Q: How can a nanobody grip a site that mixes oily side chains with charged groups and exposed loop backbone? It has to cover the nonpolar surface while giving the polar groups partners in place of water. The target here is a DUF4440 domain-containing protein from Enterobacteriaceae.

The target sequence is: MSAYFDEVIDAHVVIENWLGRKEGSAAALMARFTHDFTLLTTGGICLDQPKVSDFFQQAGGSRAGLKIAIDSLTELARWHDGAAVLYRETQTLPGQAPTVRWSTVVFRLEGERILWRHLQETWQG

The starting nanobody is: QVQLQESGGGLVQAGGSLRLSCAASGSISRGGTMTWYRQAPGKQREWVATMYSSDNINYASSVEGRFTLSRDNAKNTVYLQMNSLKPEDTAVYYCNLIQDWMFYWGQGTQVTVSS

Predicted starting complex, target first:
Amino acid sequence: MSAYFDEVIDAHVVIENWLGRKEGSAAALMARFTHDFTLLTTGGICLDQPKVSDFFQQAGGSRAGLKIAIDSLTELARWHDGAAVLYRETQTLPGQAPTVRWSTVVFRLEGERILWRHLQETWQG
Amino acid sequence: QVQLQESGGGLVQAGGSLRLSCAASGSISRGGTMTWYRQAPGKQREWVATMYSSDNINYASSVEGRFTLSRDNAKNTVYLQMNSLKPEDTAVYYCNLIQDWMFYWGQGTQVTVSS
Repeated sequence: MSAYFDEVIDAHVVIENWLGRKEGSAAALMARFTHDFTLLTTGGICLDQPKVSDFFQQAGGSRAGLKIAIDSLTELARWHDGAAVLYRETQTLPGQAPTVRWSTVVFRLEGERILWRHLQETWQG
Repeated sequence: QVQLQESGGGLVQAGGSLRLSCAASGSISRGGTMTWYRQAPGKQREWVATMYSSDNINYASSVEGRFTLSRDNAKNTVYLQMNSLKPEDTAVYYCNLIQDWMFYWGQGTQVTVSS
């Protein structure tokens, strides 16, 4: 429905393919992020765009059989060139109980491109 | 941040056993992935075994049936039990943890299997 919701879903399809099947590339993933992207992880670690790039460069195929499901998409705010979206992410690996996190993403709109500006993740309690 | 420390390497005769340990300085999250790699002199680093969770463990074909990966969550430690060792198992063994969008590496421990 929202192009921002579509980007959340589409990015996670690409991530699932890269991490789970080594399909795609780290470069294609990083093209979705702003140069000043920041991430606060479930462990409370703050990462910048180069560190996220390093992760994706190493991560291809590292989670064989990974499935990612996105639900509970909520637009928290929208402005001229961006939005904040809340969503829930369930990750499943074969033979493992699912892990669930909530995320808030801040997007920047550049022309028609929706780019990830900031992401904060929290484990579901 | 997490730091990894390998131990348990050494010299052993062919057919012998060793148990390697990889102790983490912090909590290993339930989404964390633990992997052992090894690197023999002049060779590329080779995947040995991966623990995605306590119940999802994959082994390289060259070690399957001989090596067993296990975890002690109370000690934040992963073990690699190596049985029926062969001279071709001689390598520096490294443990790796993936969590929090980060790769963490230990310093490596030498395993030498004499004929």

A: The structures and changes in binding described here are all predictions, with no measurement behind them. Numbering runs sequentially along each chain, without an antibody scheme.

In the starting complex, the binder's CDR3 loop sets W101 among target L39, L47, V52, F55, F56 and L119, with a hydrogen bond to E121. Nearby, binder D100 meets the target around T41, and binder F103 rests on a helix. CDR1 hydrogen bonds to target R63 through G31 and T33, while CDR2 meets the target loop containing L93.

Q: In CDR2, Y52 lies against target L93. What does Y52N do?

A: Predicted binding is about the same, so the starting design stays. N52 touches target Q96 instead, as does binder N56, while the hydrogen bonds from binder G31 to target R63 and binder D100 to target T42 disappear. The gains may offset the losses.

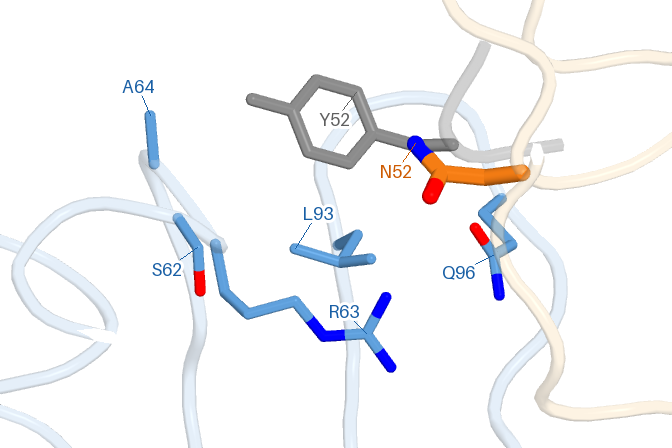
Y52N near target R63, L93 and Q96, with the old side chain gray, the new one orange and target residues blue. Here and below, any dashes link polar atoms that lie close in one sampled model; the discussion ignores those that don't recur across predictions.

Q: R30 in CDR1 leans on target T99. What about R30L?

A: That replacement is expected to hurt and is dropped. The variant cannot be placed reliably on the target, so its contacts offer no explanation. Perhaps this position prefers a long, charged side chain.

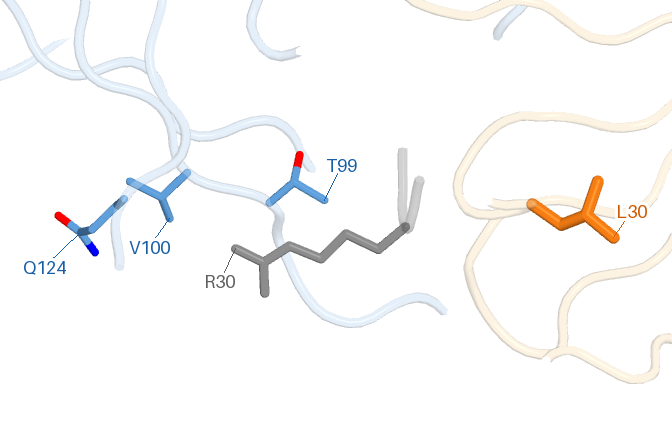
R30L laid onto the earlier design's pose, near target T99, V100 and Q124.

Q: Binder G31 bonds to target R63 through its backbone, and binder N58 has no consistent partner. How does G31F/N58K fare?

A: The pair is predicted to destabilize the complex. How this variant would sit is uncertain, and neither replacement can be blamed separately.

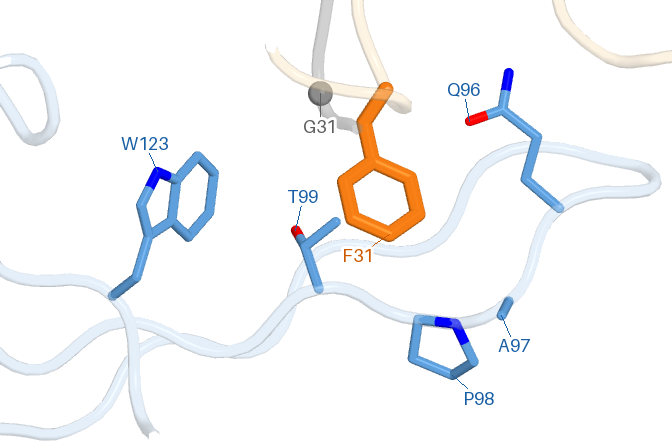
G31F with target Q96, T99 and W123.

Q: Binder F103 covers target F55, Q58 and A59. What if F103Y adds a hydroxyl?

A: It is expected to hurt. Y103 hydrogen bonds to the backbone of Q58 and still touches Q58 and A59, but leaves F55. Binder I98 now meets F55 and CDR2 gains hydrogen bonds, while binder D100 loses target G43 and I45. The hydroxyl may shift CDR3 at a cost that the new bonds do not repay.

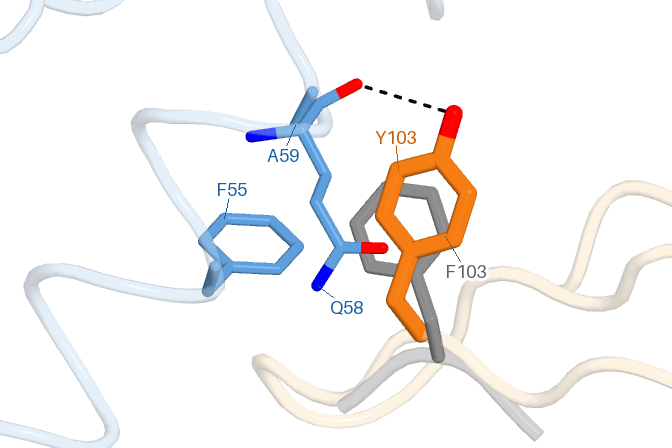
F103Y beside target F55, Q58 and A59.

Q: G31Y/Y52T changes the glycine that bonds to target R63 and the tyrosine on target L93. What follows?

A: Little changes in predicted binding, and the pair is not kept. Y31 trades the R63 bond for packing against target T99 and W123. T52 still touches L93 and hydrogen bonds to target Q96. The replacements could each be neutral, or they could cancel.

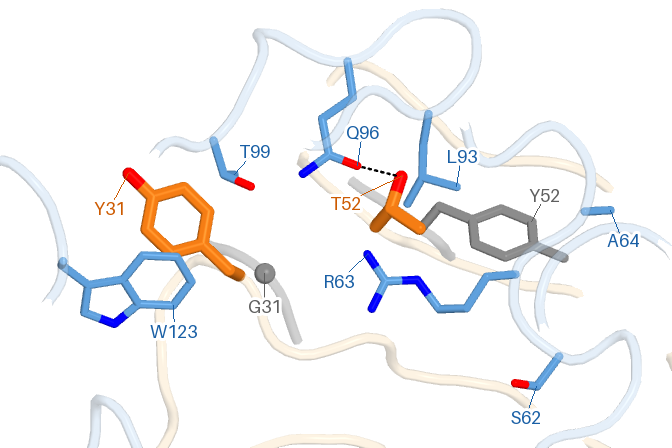
G31Y/Y52T among target R63, L93, Q96, T99 and W123.

Q: And G31T alone, at that same backbone contact with target R63?

A: This variant is predicted to destabilize the complex. T31 keeps the bond and adds contact with target T99 and W123, so the contacts do not explain the result. Threonine branches right beside the backbone, which might strain a loop shaped around glycine.

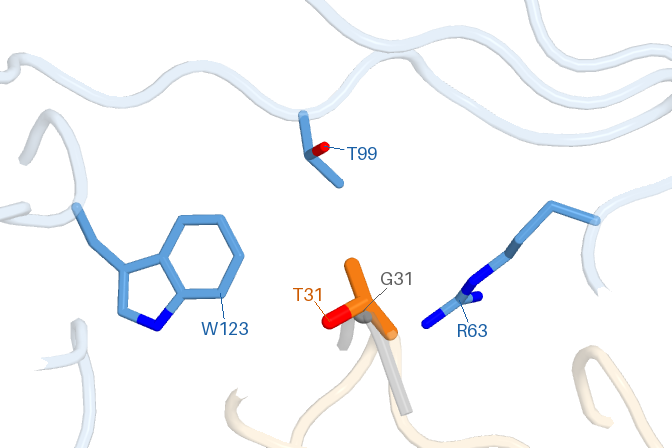
G31T with target R63, T99 and W123.

Q: Binder D100 hydrogen bonds to target T41, T42 and the backbone of G43, and lies against I45. What does D100T do?

A: It is expected to hurt badly, and no dependable binding arrangement emerges. A carboxylate can accept hydrogen bonds from several hydroxyl and backbone groups at once, a job that threonine probably cannot take over.

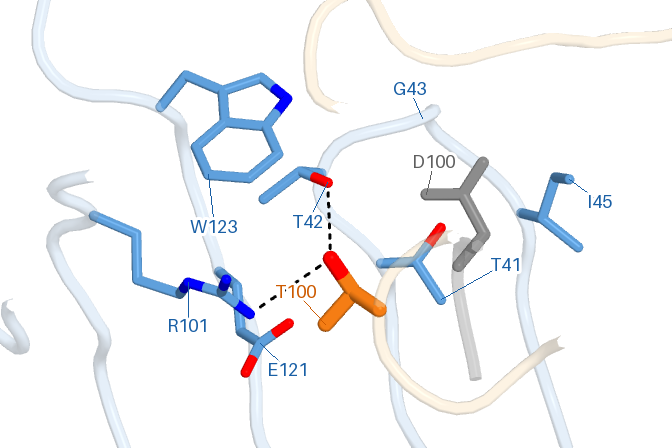
D100T near target T41, T42, G43 and I45.

Q: F103L puts an aliphatic side chain where the ring meets target F55, Q58 and A59. Does that matter?

A: Predicted binding is essentially level, so F103 stays. L103 touches only Q58, and binder D100 loses contact with target I45. Apparently a nonpolar side chain can serve here without being aromatic.

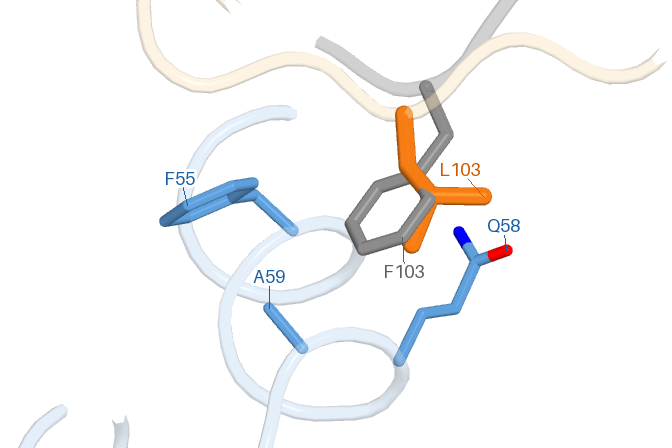
F103L beside target F55, Q58 and A59.

Q: I98 in CDR3 only grazes target F55 and S62. What about I98E?

A: It is predicted to stabilize the complex, and this variant becomes the best design so far. E98 lies against F55 and forms a salt bridge with target R63. Binder N56 picks up target Q96, although the bonds from binder G31 to R63 and binder D100 to target T42 are lost. Glutamate plausibly suits this boundary because its methylene groups can meet the ring while its tip pairs with the positive charge.

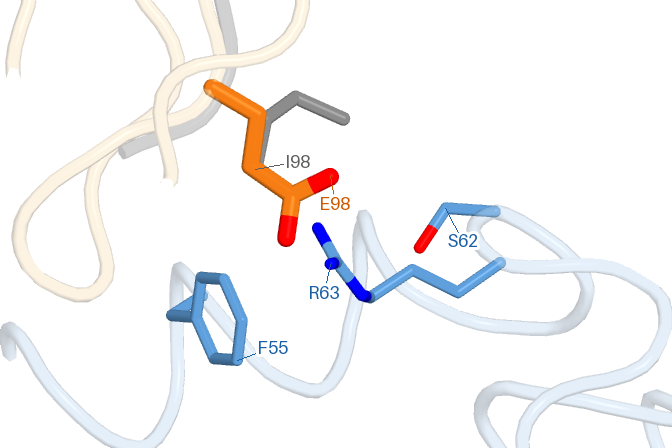
I98E with target F55, S62 and R63.

Q: With E98 in place, binder R30 touches target W123 and bonds to the backbone of Q124. How does R30N compare?

A: The replacement is expected to hurt. N30 makes no lasting contact, probably because asparagine, though polar, is too short to span the gap.

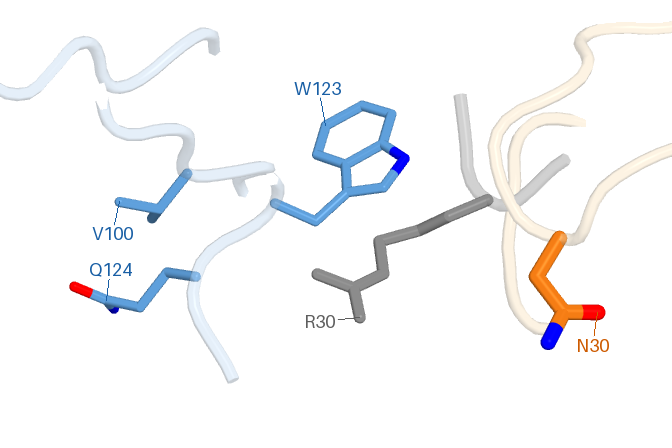
R30N near target V100, W123 and Q124.

Q: Binder F103 still rests on target F55, Q58 and A59. What happens with F103H?

A: The prediction is a strongly destabilized complex, with no trustworthy placement of the binder. Since leucine is tolerated here and tyrosine is disfavored, polarity seems a likelier problem than size.

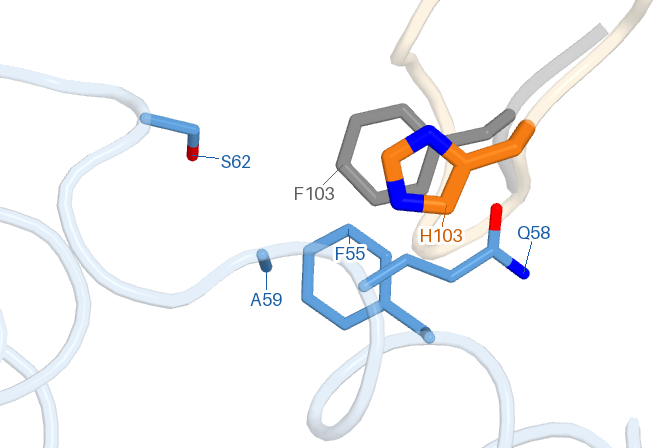
F103H with target F55, Q58, A59 and S62.

Q: Binder W101 sits in the hydrophobic cluster around target L39, F55 and F56, and bonds to E121. What does W101L do?

A: It is expected to hurt severely. The variant's position on the target is unresolved, but the chemistry suggests a reason: leucine has neither the broad surface of an indole nor its NH to offer E121.

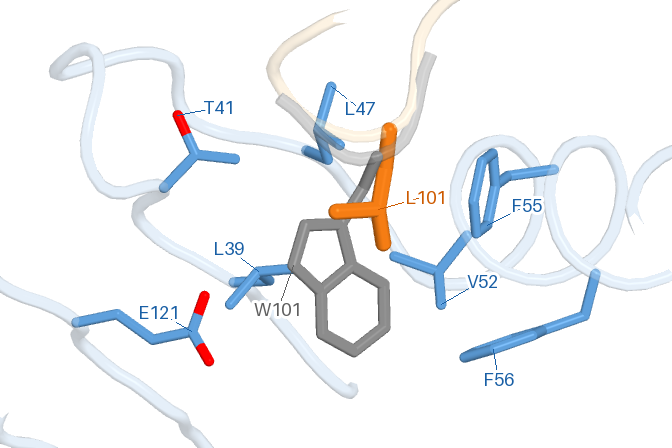
W101L among target L39, L47, V52, F55, F56 and E121.

Q: Binder G31 now just brushes target R63 and W123, while binder Y52 touches L93 and Q96 and bonds to Q96 through its backbone. What about G31I/Y52T?

A: Together they are predicted to destabilize the complex greatly. I31 finds no stable partner, T52 holds Q96 but loses L93, and binder R30 loses its bond to target Q124. Isoleucine branches like threonine, so loop strain at position 31 is again possible, though its effect is not isolated.

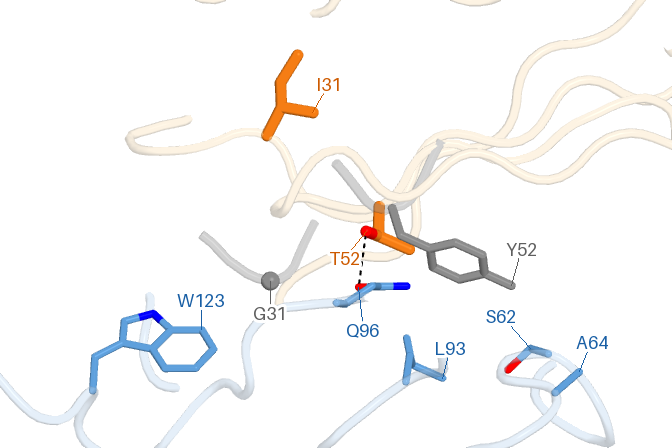
G31I/Y52T with target L93, Q96 and W123.

Q: M102 in CDR3 contacts target L47. How does M102I fare?

A: It is expected to help, and it joins I98E in the best design so far. I102 also contacts L47, and binder N56 gains a hydrogen bond to the backbone of target G95. The unchanged local contact explains little, but a less flexible side chain may give up less freedom on binding.

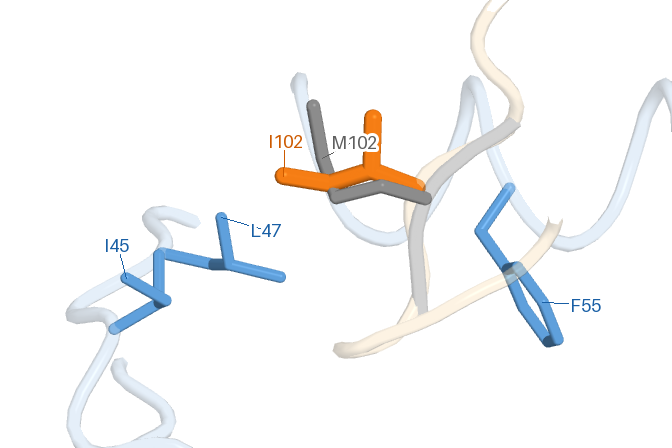
M102I near target I45, L47 and F55.

Q: Binder S54 hydrogen bonds to target Q96, and binder D100 engages T41, G43 and I45. What comes of S54K/D100H?

A: This variant is expected to hurt a great deal. K54 loses hold of the target, and H100 touches the same neighbors without the hydrogen bonds. Binder Y52 also leaves Q96, and binder N56 switches its bond from target G95 to P94. The lost polar pairings probably matter, but the cost cannot be divided between the replacements.

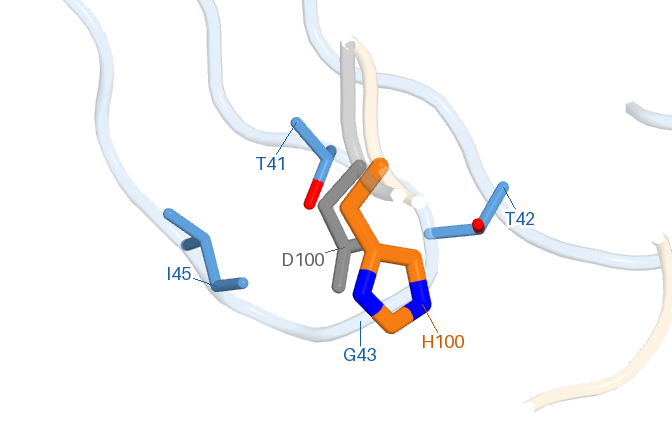
D100H beside target T41, T42, G43 and I45.

Q: Binder N56 bonds to the backbone of target G95 and lies against Q96. And N56R?

A: Arginine is predicted to destabilize the complex. It makes the same contacts as asparagine, which leaves the reason unclear.

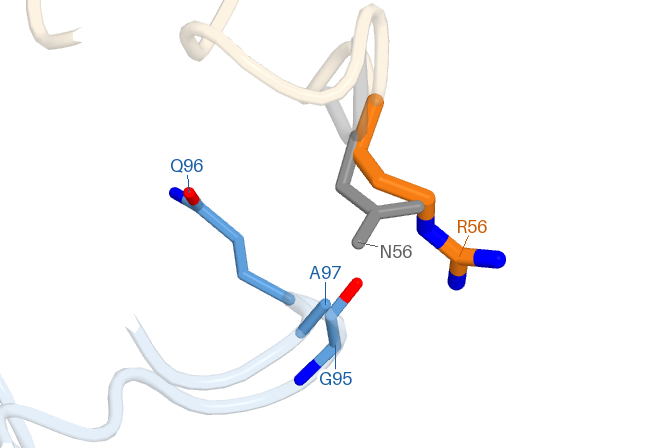
N56R with target G95, Q96 and A97.

Q: R30L/D100Q alters the arginine at target W123 and Q124 and the aspartate at target T41, G43 and I45. What is the outcome?

A: The combination is expected to hurt. L30 has no regular contact, and binder N56 loses its bond to target G95. Q100 preserves the aspartate's contacts and adds a bond to target T42. Because R30L alone is unfavorable in the starting design, glutamine is not necessarily at fault.

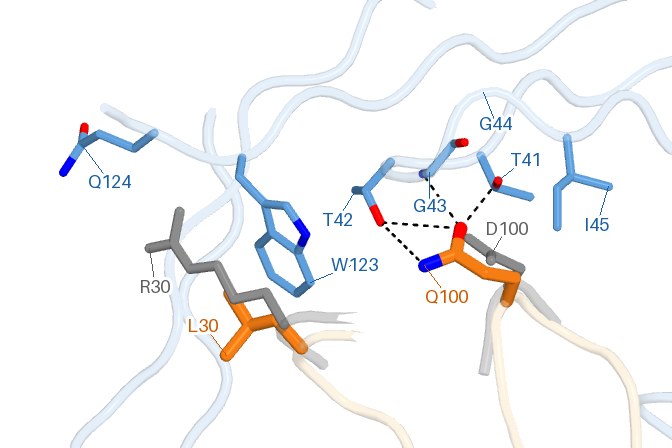
R30L/D100Q with target T41, T42, G43, I45, W123 and Q124.

Q: Binder G31 only skims target R63 and W123, and binder I57 has no persistent contact. What does G31Y/I57P do?

A: It is predicted to stabilize the complex, and both replacements are kept. Y31 packs against target T99 and W123, while P57 stays without a partner. Binder Y52 gains target R63, binder N56 exchanges packing on target Q96 for a backbone hydrogen bond, and binder R30 lets go of W123 and Q124. Tyrosine may add useful surface and proline may stiffen CDR2, but neither can be credited alone.

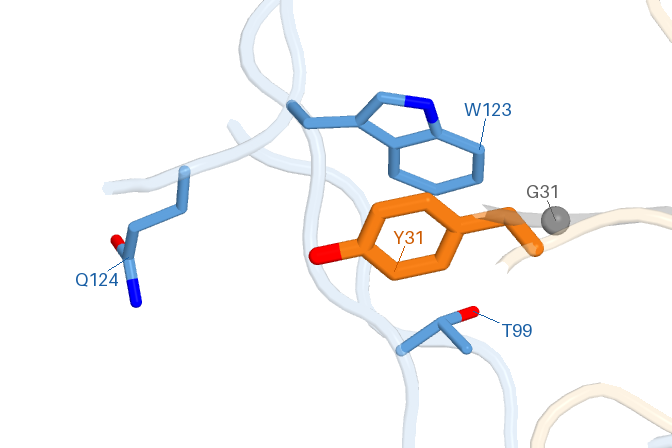
G31Y near target T99, W123 and Q124.

Q: Which design comes out best overall?

A: The one carrying G31Y/I57P/I98E/M102I. It is predicted to bind far better than the start, and its interface is modelled with confidence.

Its sequence is: QVQLQESGGGLVQAGGSLRLSCAASGSISRYGTMTWYRQAPGKQREWVATMYSSDNPNYASSVEGRFTLSRDNAKNTVYLQMNSLKPEDTAVYYCNLEQDWIFYWGQGTQVTVSS

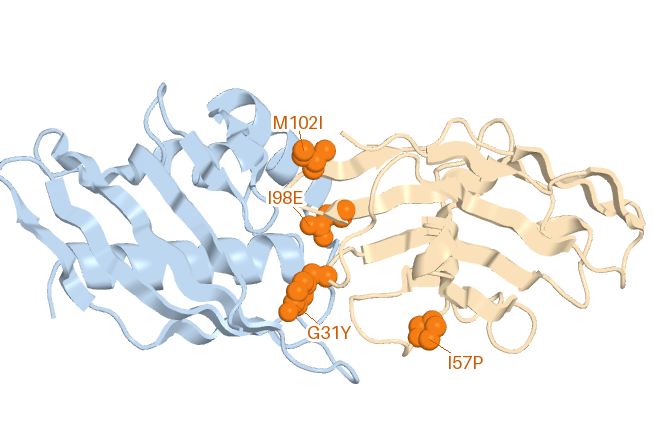
The whole final complex, with the target pale blue, the binder pale orange and the side chains of G31Y/I57P/I98E/M102I as orange spheres.

Q: What does this target want from a binder?

A: The predictions favor an interface carried by CDR3, with a nonpolar center and well-matched polar edges. That means tryptophan at 101 for the target's hydrophobic cluster and E121, aspartate at 100 for target T41 and G43, and glutamate at 98 for target R63. Isoleucine is preferred to methionine at 102, and either phenylalanine or leucine serves at 103.

Around that center, they favor keeping the binder's small polar S54 and N56 against the target's G95 and Q96 loop, while position 52 appears more forgiving. Tyrosine at 31 is favored in company with proline at 57. With glycine at 31, arginine at 30 does better than leucine or asparagine.

The predictions argue against shrinking W101 to leucine, threonine and perhaps histidine at 100, polar rings at 103, arginine at 56, and side chains that branch beside the backbone at 31. They also caution against choosing by added contacts alone, since a variant can gain them and still be expected to bind less well.